Binding this target, an esterase from Streptococcus, means covering a patch of mixed chemistry. Exposed leucines and prolines invite greasy contact, but arginine, lysine, glutamine, asparagine, histidine and tyrosine lie among them, and each loses water when a binder covers it. A good partner must bury the greasy parts while giving the polar and charged ones something to pair with. The structures and the effects on binding described here all came from computer models; none was measured in a laboratory.

The target sequence, which may be one domain of the full protein: MRKTKKIHLIGDSLFARNEGYDKPAIETFLLKKDPQLIIYNSSVAGDATKDVLNRMSAILSVERCDQVIILIGTNDLALNKQVPLPEFQENLLKIIMSLKEKYPANQITFLSPSPVDEEKQHYRNNRLIENYAKIIMTVSQKEECHFVNLYQLFLEAANQTSLSQLLEGSLDDGLHFGSSGYSLLADMILEQL

The starting binder, a 63-residue minibinder: MKLTPKEKKNKEILKEMGDVRVEAQNVSFKIIAKGIDPEKTKKEQKEYNSLMKEFKALKSKLQ

Structure prediction before any mutation:
Amino acid sequence: MRKTKKIHLIGDSLFARNEGYDKPAIETFLLKKDPQLIIYNSSVAGDATKDVLNRMSAILSVERCDQVIILIGTNDLALNKQVPLPEFQENLLKIIMSLKEKYPANQITFLSPSPVDEEKQHYRNNRLIENYAKIIMTVSQKEECHFVNLYQLFLEAANQTSLSQLLEGSLDDGLHFGSSGYSLLADMILEQL
Amino acid sequence: MKLTPKEKKNKEILKEMGDVRVEAQNVSFKIIAKGIDPEKTKKEQKEYNSLMKEFKALKSKLQ
Repeated sequence: MRKTKKIHLIGDSLFARNEGYDKPAIETFLLKKDPQLIIYNSSVAGDATKDVLNRMSAILSVERCDQVIILIGTNDLALNKQVPLPEFQENLLKIIMSLKEKYPANQITFLSPSPVDEEKQHYRNNRLIENYAKIIMTVSQKEECHFVNLYQLFLEAANQTSLSQLLEGSLDDGLHFGSSGYSLLADMILEQL
Repeated sequence: MKLTPKEKKNKEILKEMGDVRVEAQNVSFKIIAKGIDPEKTKKEQKEYNSLMKEFKALKSKLQ
């Protein structure tokens, strides 16, 4: 496969946040690594799976891309929002069925939520994240979509330094990472293209 | 890094809420494994509701 020219990002603050750049940081890092990439970003800070479902018509109206990449669940699992696992599973399935109206399964990739630095993040913990990642993995794979376990991959990358250093970002909240985390996230996305 | 007494208390409550939530998730996996069938999951749903009652009690202590 010589090139994937257009991608559509769907998610929450991890895809929407600028982190000091003049556009979403994930787009900055993706274009730095592949300047020919064309990126559509339908991500909204704070979104849970229900919010994505509620705006699915608008999402589907975006120009057809070569790949759709979904990063959602970080807010579903938060202690102040908490979407029960059966409802989370149902919402993911509905998202997939809607996307399949436009895309074959092999053009749809789900990313798990990334881990958090529990010294700084109090509304999420990694045990909660791991369980939601299992649901994303199970549903996406059963529906023949691609799955990337960011949770595990970030933990593996953290072996080189530390999770705290990997997740360091301007908010200092143990969740919204900066340049190191975005560089890794961009690499994981590019490997799917 | 200087936490006020209020912030220290909230951090402890959130930790307990997280532990209870994980336990509720363990019960949820059992429900999912049984196809989310109300007839087959009565015991698990009762256990889940009890854990979520505890969760709500903890949440009400947050300032």

Helix 1 of the binder supplied most of the starting interface. Its Lys11 and Leu14 lay against the target's His122, and Leu14 also met Tyr123. Arg21 touched Leu79, Gln82 and Leu128, and Val22 sat by Arg127 and Leu128. Further along, Gln25, Ser28, Phe29 and Ile32 gathered around the target's Leu85, with Gln25 also hydrogen bonded to Asn131. Ile36, in the loop after the helix, met Pro86, and Phe55 on helix 2 covered Leu79 and Gln82.

The first candidate carried two substitutions, Gly18 to Ala on helix 1 and Tyr48 to Arg on helix 2. It was a far poorer predicted binder than the starting design, which stayed the current lead. Gly18 had only grazed the target's Leu79 and Asn125, and Tyr48 had only grazed Pro84. With both changed, the model could no longer place the binder with confidence, so there were no new contacts to read. Even a methyl group may have been too bulky at position 18, but that is an inference, and the pair was not separated.

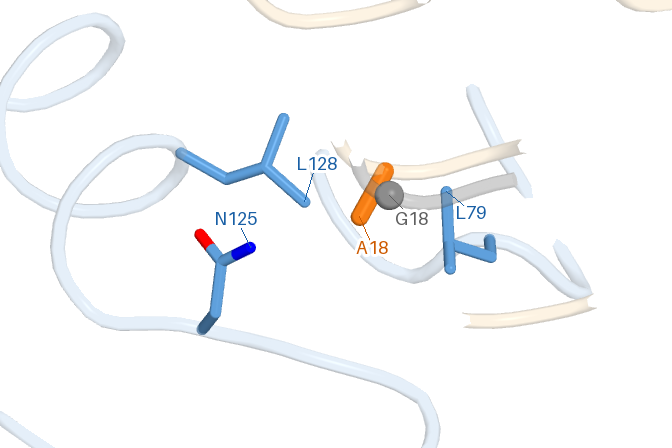
Gly18 to Ala near the target's Leu79, Asn125 and Leu128, with the old side chain in gray, the new one in orange and the target's residues in blue. In every panel, a dashed line is a polar contact in that particular model; a bond that most other predictions lack is treated as absent in the text.

The next candidate combined Asn26 to Glu on helix 1 with Ile36 to Leu in the loop. Computed binding went up, and this became the current lead. Asn26 had made only slight contact with the target's Asn131, whereas Glu26 formed a salt bridge with Arg127. Position 36 rested on Pro86 both before and after. The new pairing of opposite charges is the likelier source of the gain, though the two substitutions arrived together.

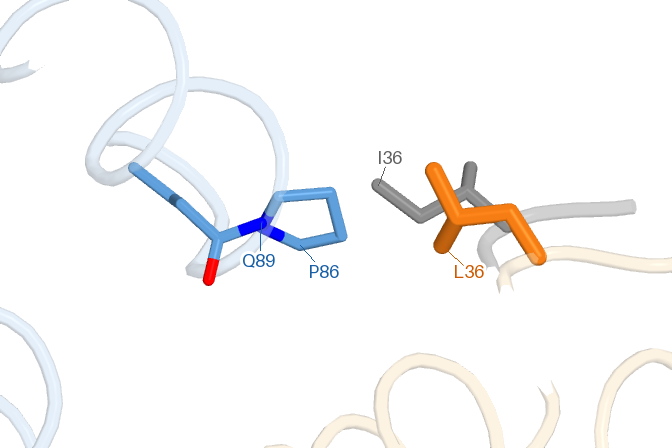
Ile36 to Leu beside the target's Pro86 and Gln89.

Glu26 to Tyr was then tried together with Phe29 to Val, both on helix 1. The result was inferior by the score, and by a wide margin, so the current lead did not change. In that lead, Glu26 paired with the target's Arg127, while Phe29 lay over Leu85, Asn131, Lys134 and Ile135. The model gave no trustworthy placement for the new version. Tyrosine has no negative charge to offer Arg127, and that may have contributed, but the smaller valine could equally have been at fault.

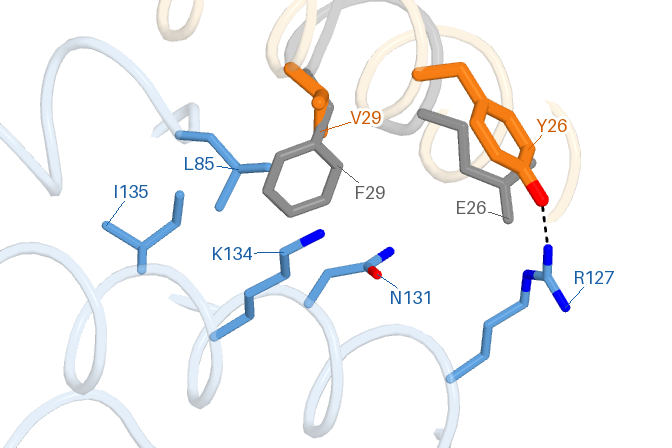
Phe29 to Val and Glu26 to Tyr, with the target's Leu85, Arg127, Asn131, Lys134 and Ile135.

Position 29 changed again in the following candidate, this time Phe29 to Leu, alongside Lys56 to Asp on helix 2. This was a better predicted binder and took over as the current lead. Leu29 still lay against the target's Leu85, Asn131 and Ile135 but no longer met Lys134, and the binder's Met17 lost its contact with Leu79. Residue 56 had no steady contact with the target in either form. The contacts, fewer than before, do not explain the improvement.

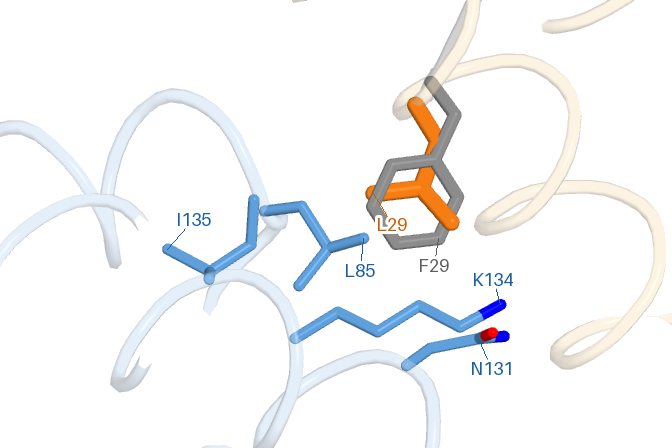
Phe29 to Leu among the target's Leu85, Asn131, Lys134 and Ile135.

A single substitution came next, Phe55 to His on helix 2. Computed binding went down, and the current lead held. Phe55 had covered the target's Leu79 and Gln82; His55 kept only a light touch on Leu79. Arg21 shifted as well, trading a hydrogen bond to the backbone of Gln82 for one to the backbone of Leu79. Histidine is smaller and more polar than phenylalanine, which probably made it a weaker cover for a leucine.

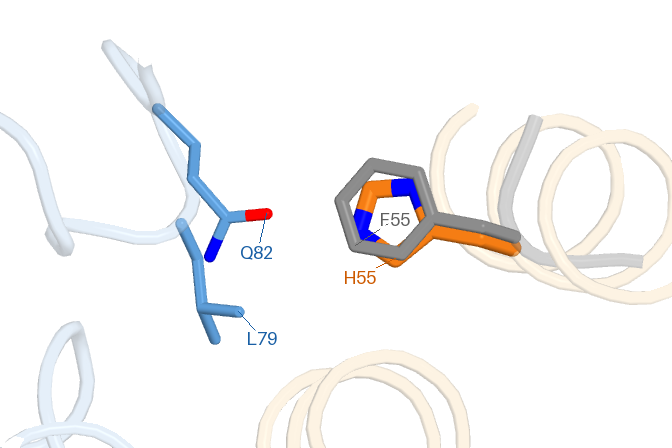
Phe55 to His near the target's Leu79 and Gln82.

Lys11 to Asn and Leu29 to Gln, both on helix 1, were tested together. The candidate was inferior by the score and was set aside. Asn11 still lay against the target's His122, as Lys11 had. Gln29 stayed on Leu85 and gained a hydrogen bond to Asn131, but it gave up Ile135, while the neighboring Gln25 picked up contact with Tyr132. A polar side chain in a largely greasy spot is a plausible cause, although the substitution at position 11 may have played a part.

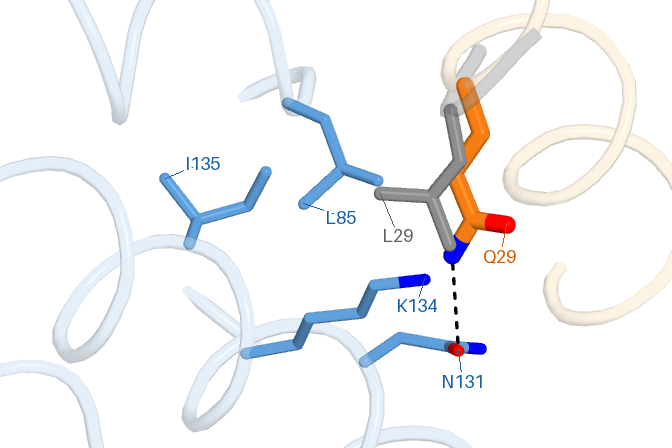
Leu29 to Gln, with the target's Leu85, Asn131, Lys134 and Ile135.

Gln25 to Ser, also on helix 1, was made alone. Computed binding went up, giving a new current lead. Gln25 had touched the target's Leu85 and hydrogen bonded to its backbone. Ser25 kept the contact with Leu85 and hydrogen bonded to Asn131 instead. Nearby, Arg21 gained a hydrogen bond to Tyr132 and lost the one to the backbone of Gln82. Perhaps a small side chain simply suited this spot better, since the count of polar contacts hardly changed.

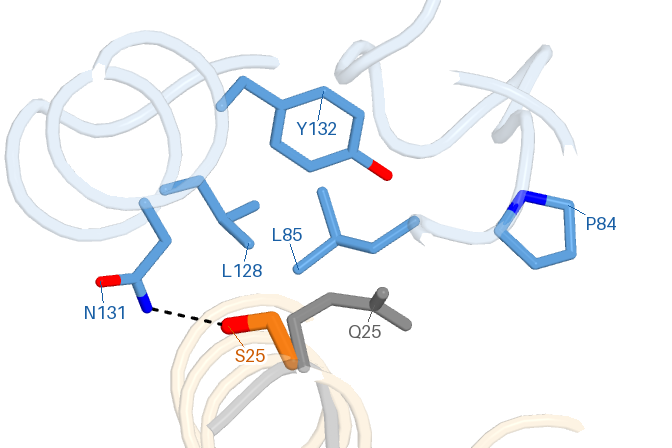
Gln25 to Ser, with the target's Pro84, Leu85, Leu128, Asn131 and Tyr132.

Two helix 2 substitutions followed, Lys43 to Ala and Asp56 to Glu. The score hardly moved, and the current lead was kept. Neither position had a steady contact with the target before or after, so a flat result is what one would expect. Asp to Glu also preserves the negative charge.

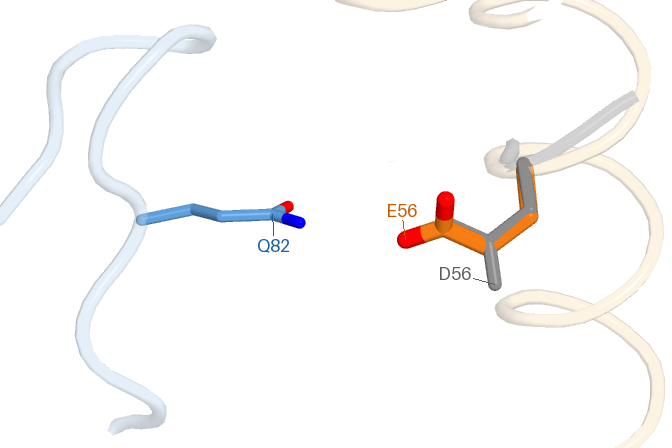
Asp56 to Glu, with the target's Gln82 drawn for reference.

Lys11 to Gln was the next candidate, this time with nothing else altered. Its predicted binding was about level with that of the current lead, which remained in place. Both side chains lay against the target's His122, and Gln11 added a hydrogen bond to it. That extra bond brought no visible benefit, a reminder that a new polar contact may only repay what was lost in leaving water.

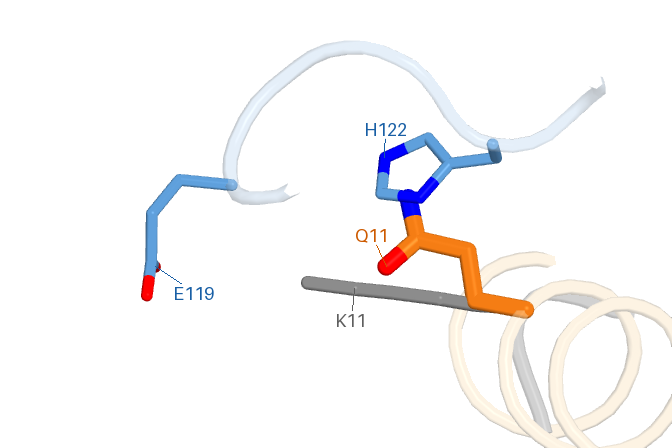
Lys11 to Gln beside the target's Glu119 and His122.

Leu14 to Met and Arg21 to Met were then paired on helix 1. The outcome was essentially a tie, and the current lead stayed. Met14 kept Tyr123 of the target and added Leu79. Met21 held on to Leu79, Gln82 and Leu128 but lost the arginine's hydrogen bonds to Gln82 and Tyr132. Greasy contact may have made up for the missing polar ones.

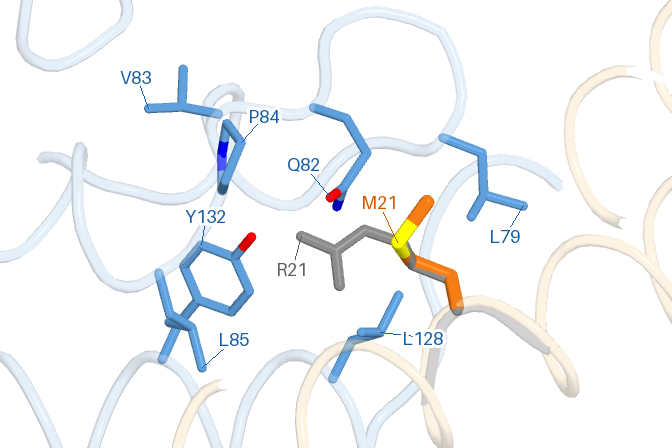
Arg21 to Met, with the target's Leu79, Gln82, Val83, Pro84, Leu85, Leu128 and Tyr132.

Another pair on the same helix was Lys11 to Glu with Arg21 to Lys. This was a poorer predicted binder, and the current lead was untouched. Glu11 stayed against the target's His122 and hydrogen bonded to it. Lys21 kept Leu79, Leu128 and a hydrogen bond to Gln82, but lost the one to Tyr132. Since Met21 had lost that bond too without a drop, its absence alone is a weak explanation, and the contacts do not settle which substitution did the harm.

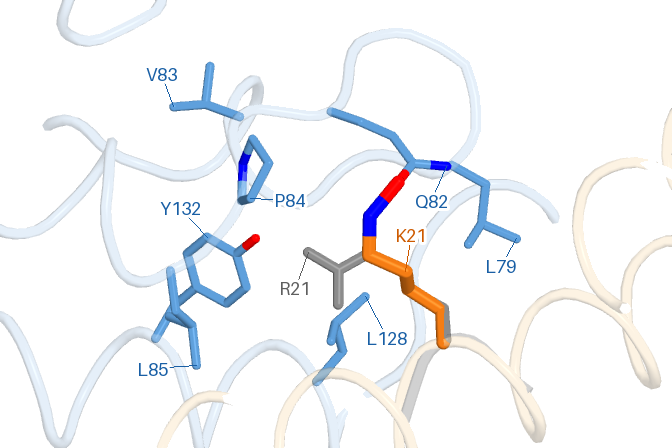
Arg21 to Lys, with the target's Leu79, Gln82, Val83, Pro84, Leu85, Leu128 and Tyr132.

Arg21 to Phe was tried with Asp56 to Leu on helix 2. By the score there was little to choose between this candidate and the current lead, which was retained. Phe21 covered the target's Leu79, Gln82 and Leu128 just as Arg21 had, without the hydrogen bonds to Gln82 and Tyr132. Residue 56 again had no steady contact. As with methionine, greasy cover at position 21 seems to have offset the lost polar contacts.

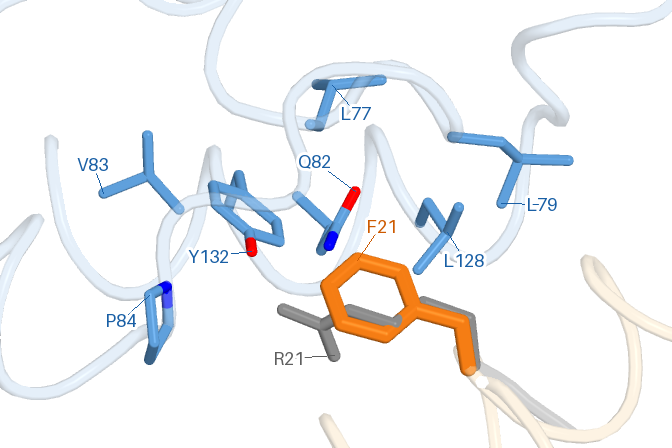
Arg21 to Phe, with the target's Leu77, Leu79, Gln82, Val83, Pro84, Leu128 and Tyr132.

Ser25 to Tyr stood alone in the next candidate. Computed binding went down sharply, and the current lead survived. Ser25 had rested on the target's Leu85 and hydrogen bonded to Asn131; with Tyr25, the model found no placement it could trust. The likeliest reason is size, as tyrosine is far bulkier than serine.

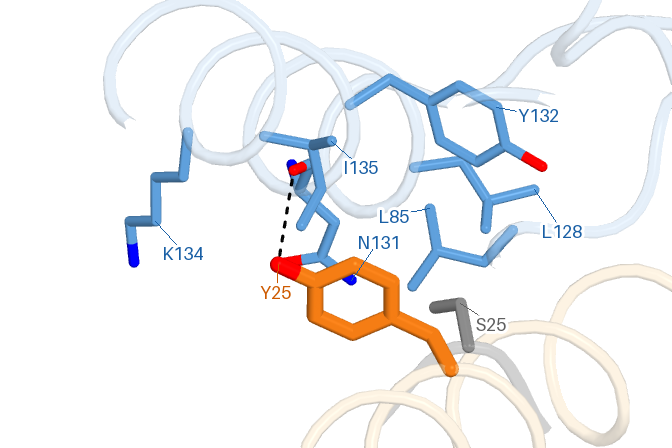
Ser25 to Tyr, with the target's Leu85, Leu128, Asn131, Tyr132, Lys134 and Ile135.

Leu36 to Ile returned the loop residue to its starting identity, with no other change. Predicted binding was much the same, so the current lead stood. Leu36 had rested on the target's Pro86, while Ile36 made only light contact with Pro86 and Gln89. The two side chains are equal in size and greasiness, which fits so small an effect. It also strengthens the case that Glu26, rather than Leu36, drove the earlier gain.

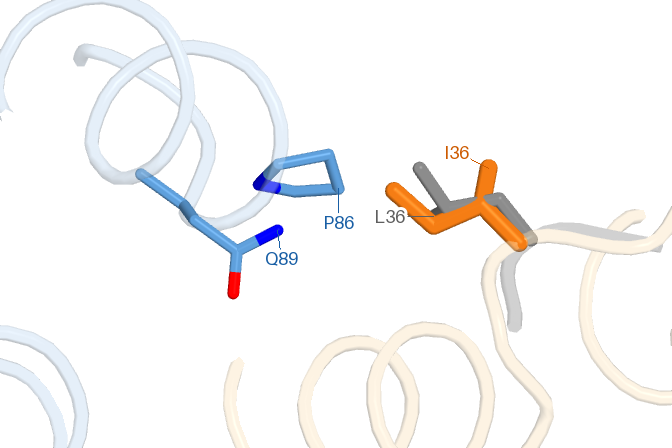
Leu36 to Ile beside the target's Pro86 and Gln89.

Arg21 to Phe appeared once more, now joined by Glu26 to Lys. The candidate was inferior by the score, and heavily so, leaving the current lead in place. Phe21 again covered the target's Leu79, Gln82 and Leu128. Lys26, however, put a positive charge close to Arg127 where a salt bridge had been, and Leu36 lost its contact with Pro86. Because Phe21 had been tolerated alongside another substitution, repulsion between like charges at position 26 is the more probable cause.

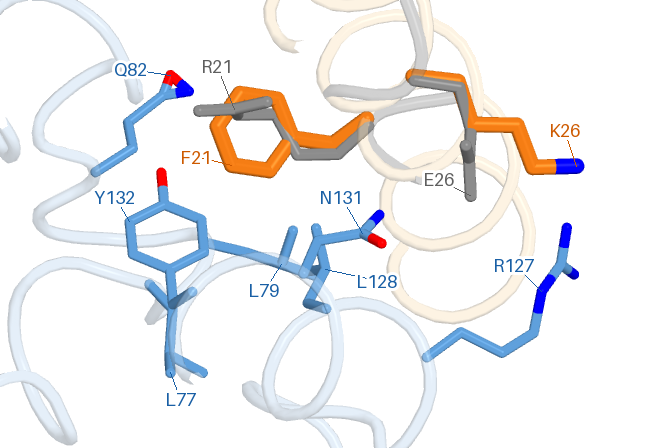
Arg21 to Phe and Glu26 to Lys, with the target's Leu77, Leu79, Gln82, Arg127, Leu128, Asn131 and Tyr132.

The overall best was the candidate that introduced Ser25. It differed from the starting design by Gln25 to Ser, Asn26 to Glu, Phe29 to Leu, Ile36 to Leu and Lys56 to Asp, and it was a far better predicted binder than that design.

The best design: MKLTPKEKKNKEILKEMGDVRVEASEVSLKIIAKGLDPEKTKKEQKEYNSLMKEFDALKSKLQ

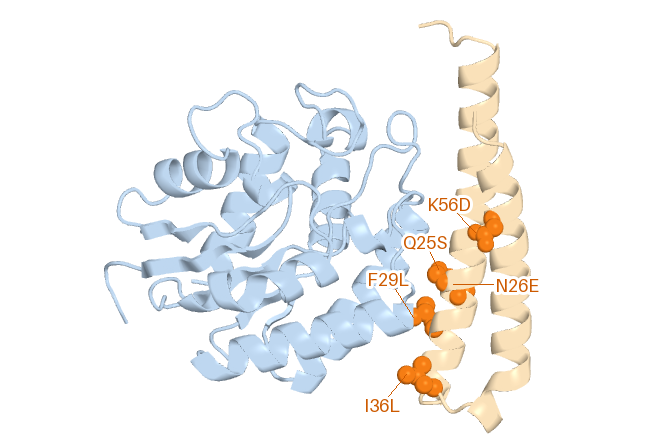
The whole complex of the best design, with the target in pale blue, the binder in pale orange and the side chains that differ from the start as orange spheres.

What this target wants, as far as the predictions go, is a helix that is greasy along much of its face and carries a negative charge in the right place. They favor Glu at binder position 26, opposite the target's Arg127; Tyr and Lys there both came with large losses, though each had a companion substitution. At position 25 they favor a small side chain, with Ser ahead of Gln and Tyr very poor, all in single substitutions. Position 29, facing Leu85 and Ile135, did best with Leu; Val and Gln fared worse, but never alone. Position 55 favored aromatic, greasy Phe over His as cover for Leu79.

Other positions were more forgiving. Position 21 accepted Arg, Met or Phe over Leu79 and Leu128, while Lys appeared only in a weaker pair. Lys or Gln served equally well at position 11 near His122, and Leu or Ile at position 36 near Pro86. Position 56, away from steady contact, showed little preference among Asp, Glu and Leu. Met17, Val22, Ser28 and Ile32 also touched the target but were never varied, so their importance remains open. The predictions advise against positive charge near Arg127, bulk at position 25 and polar replacements for the greasy residues over Leu79 and Leu85. They also urge caution at Gly18 and Tyr48, which were changed only together, with a large loss.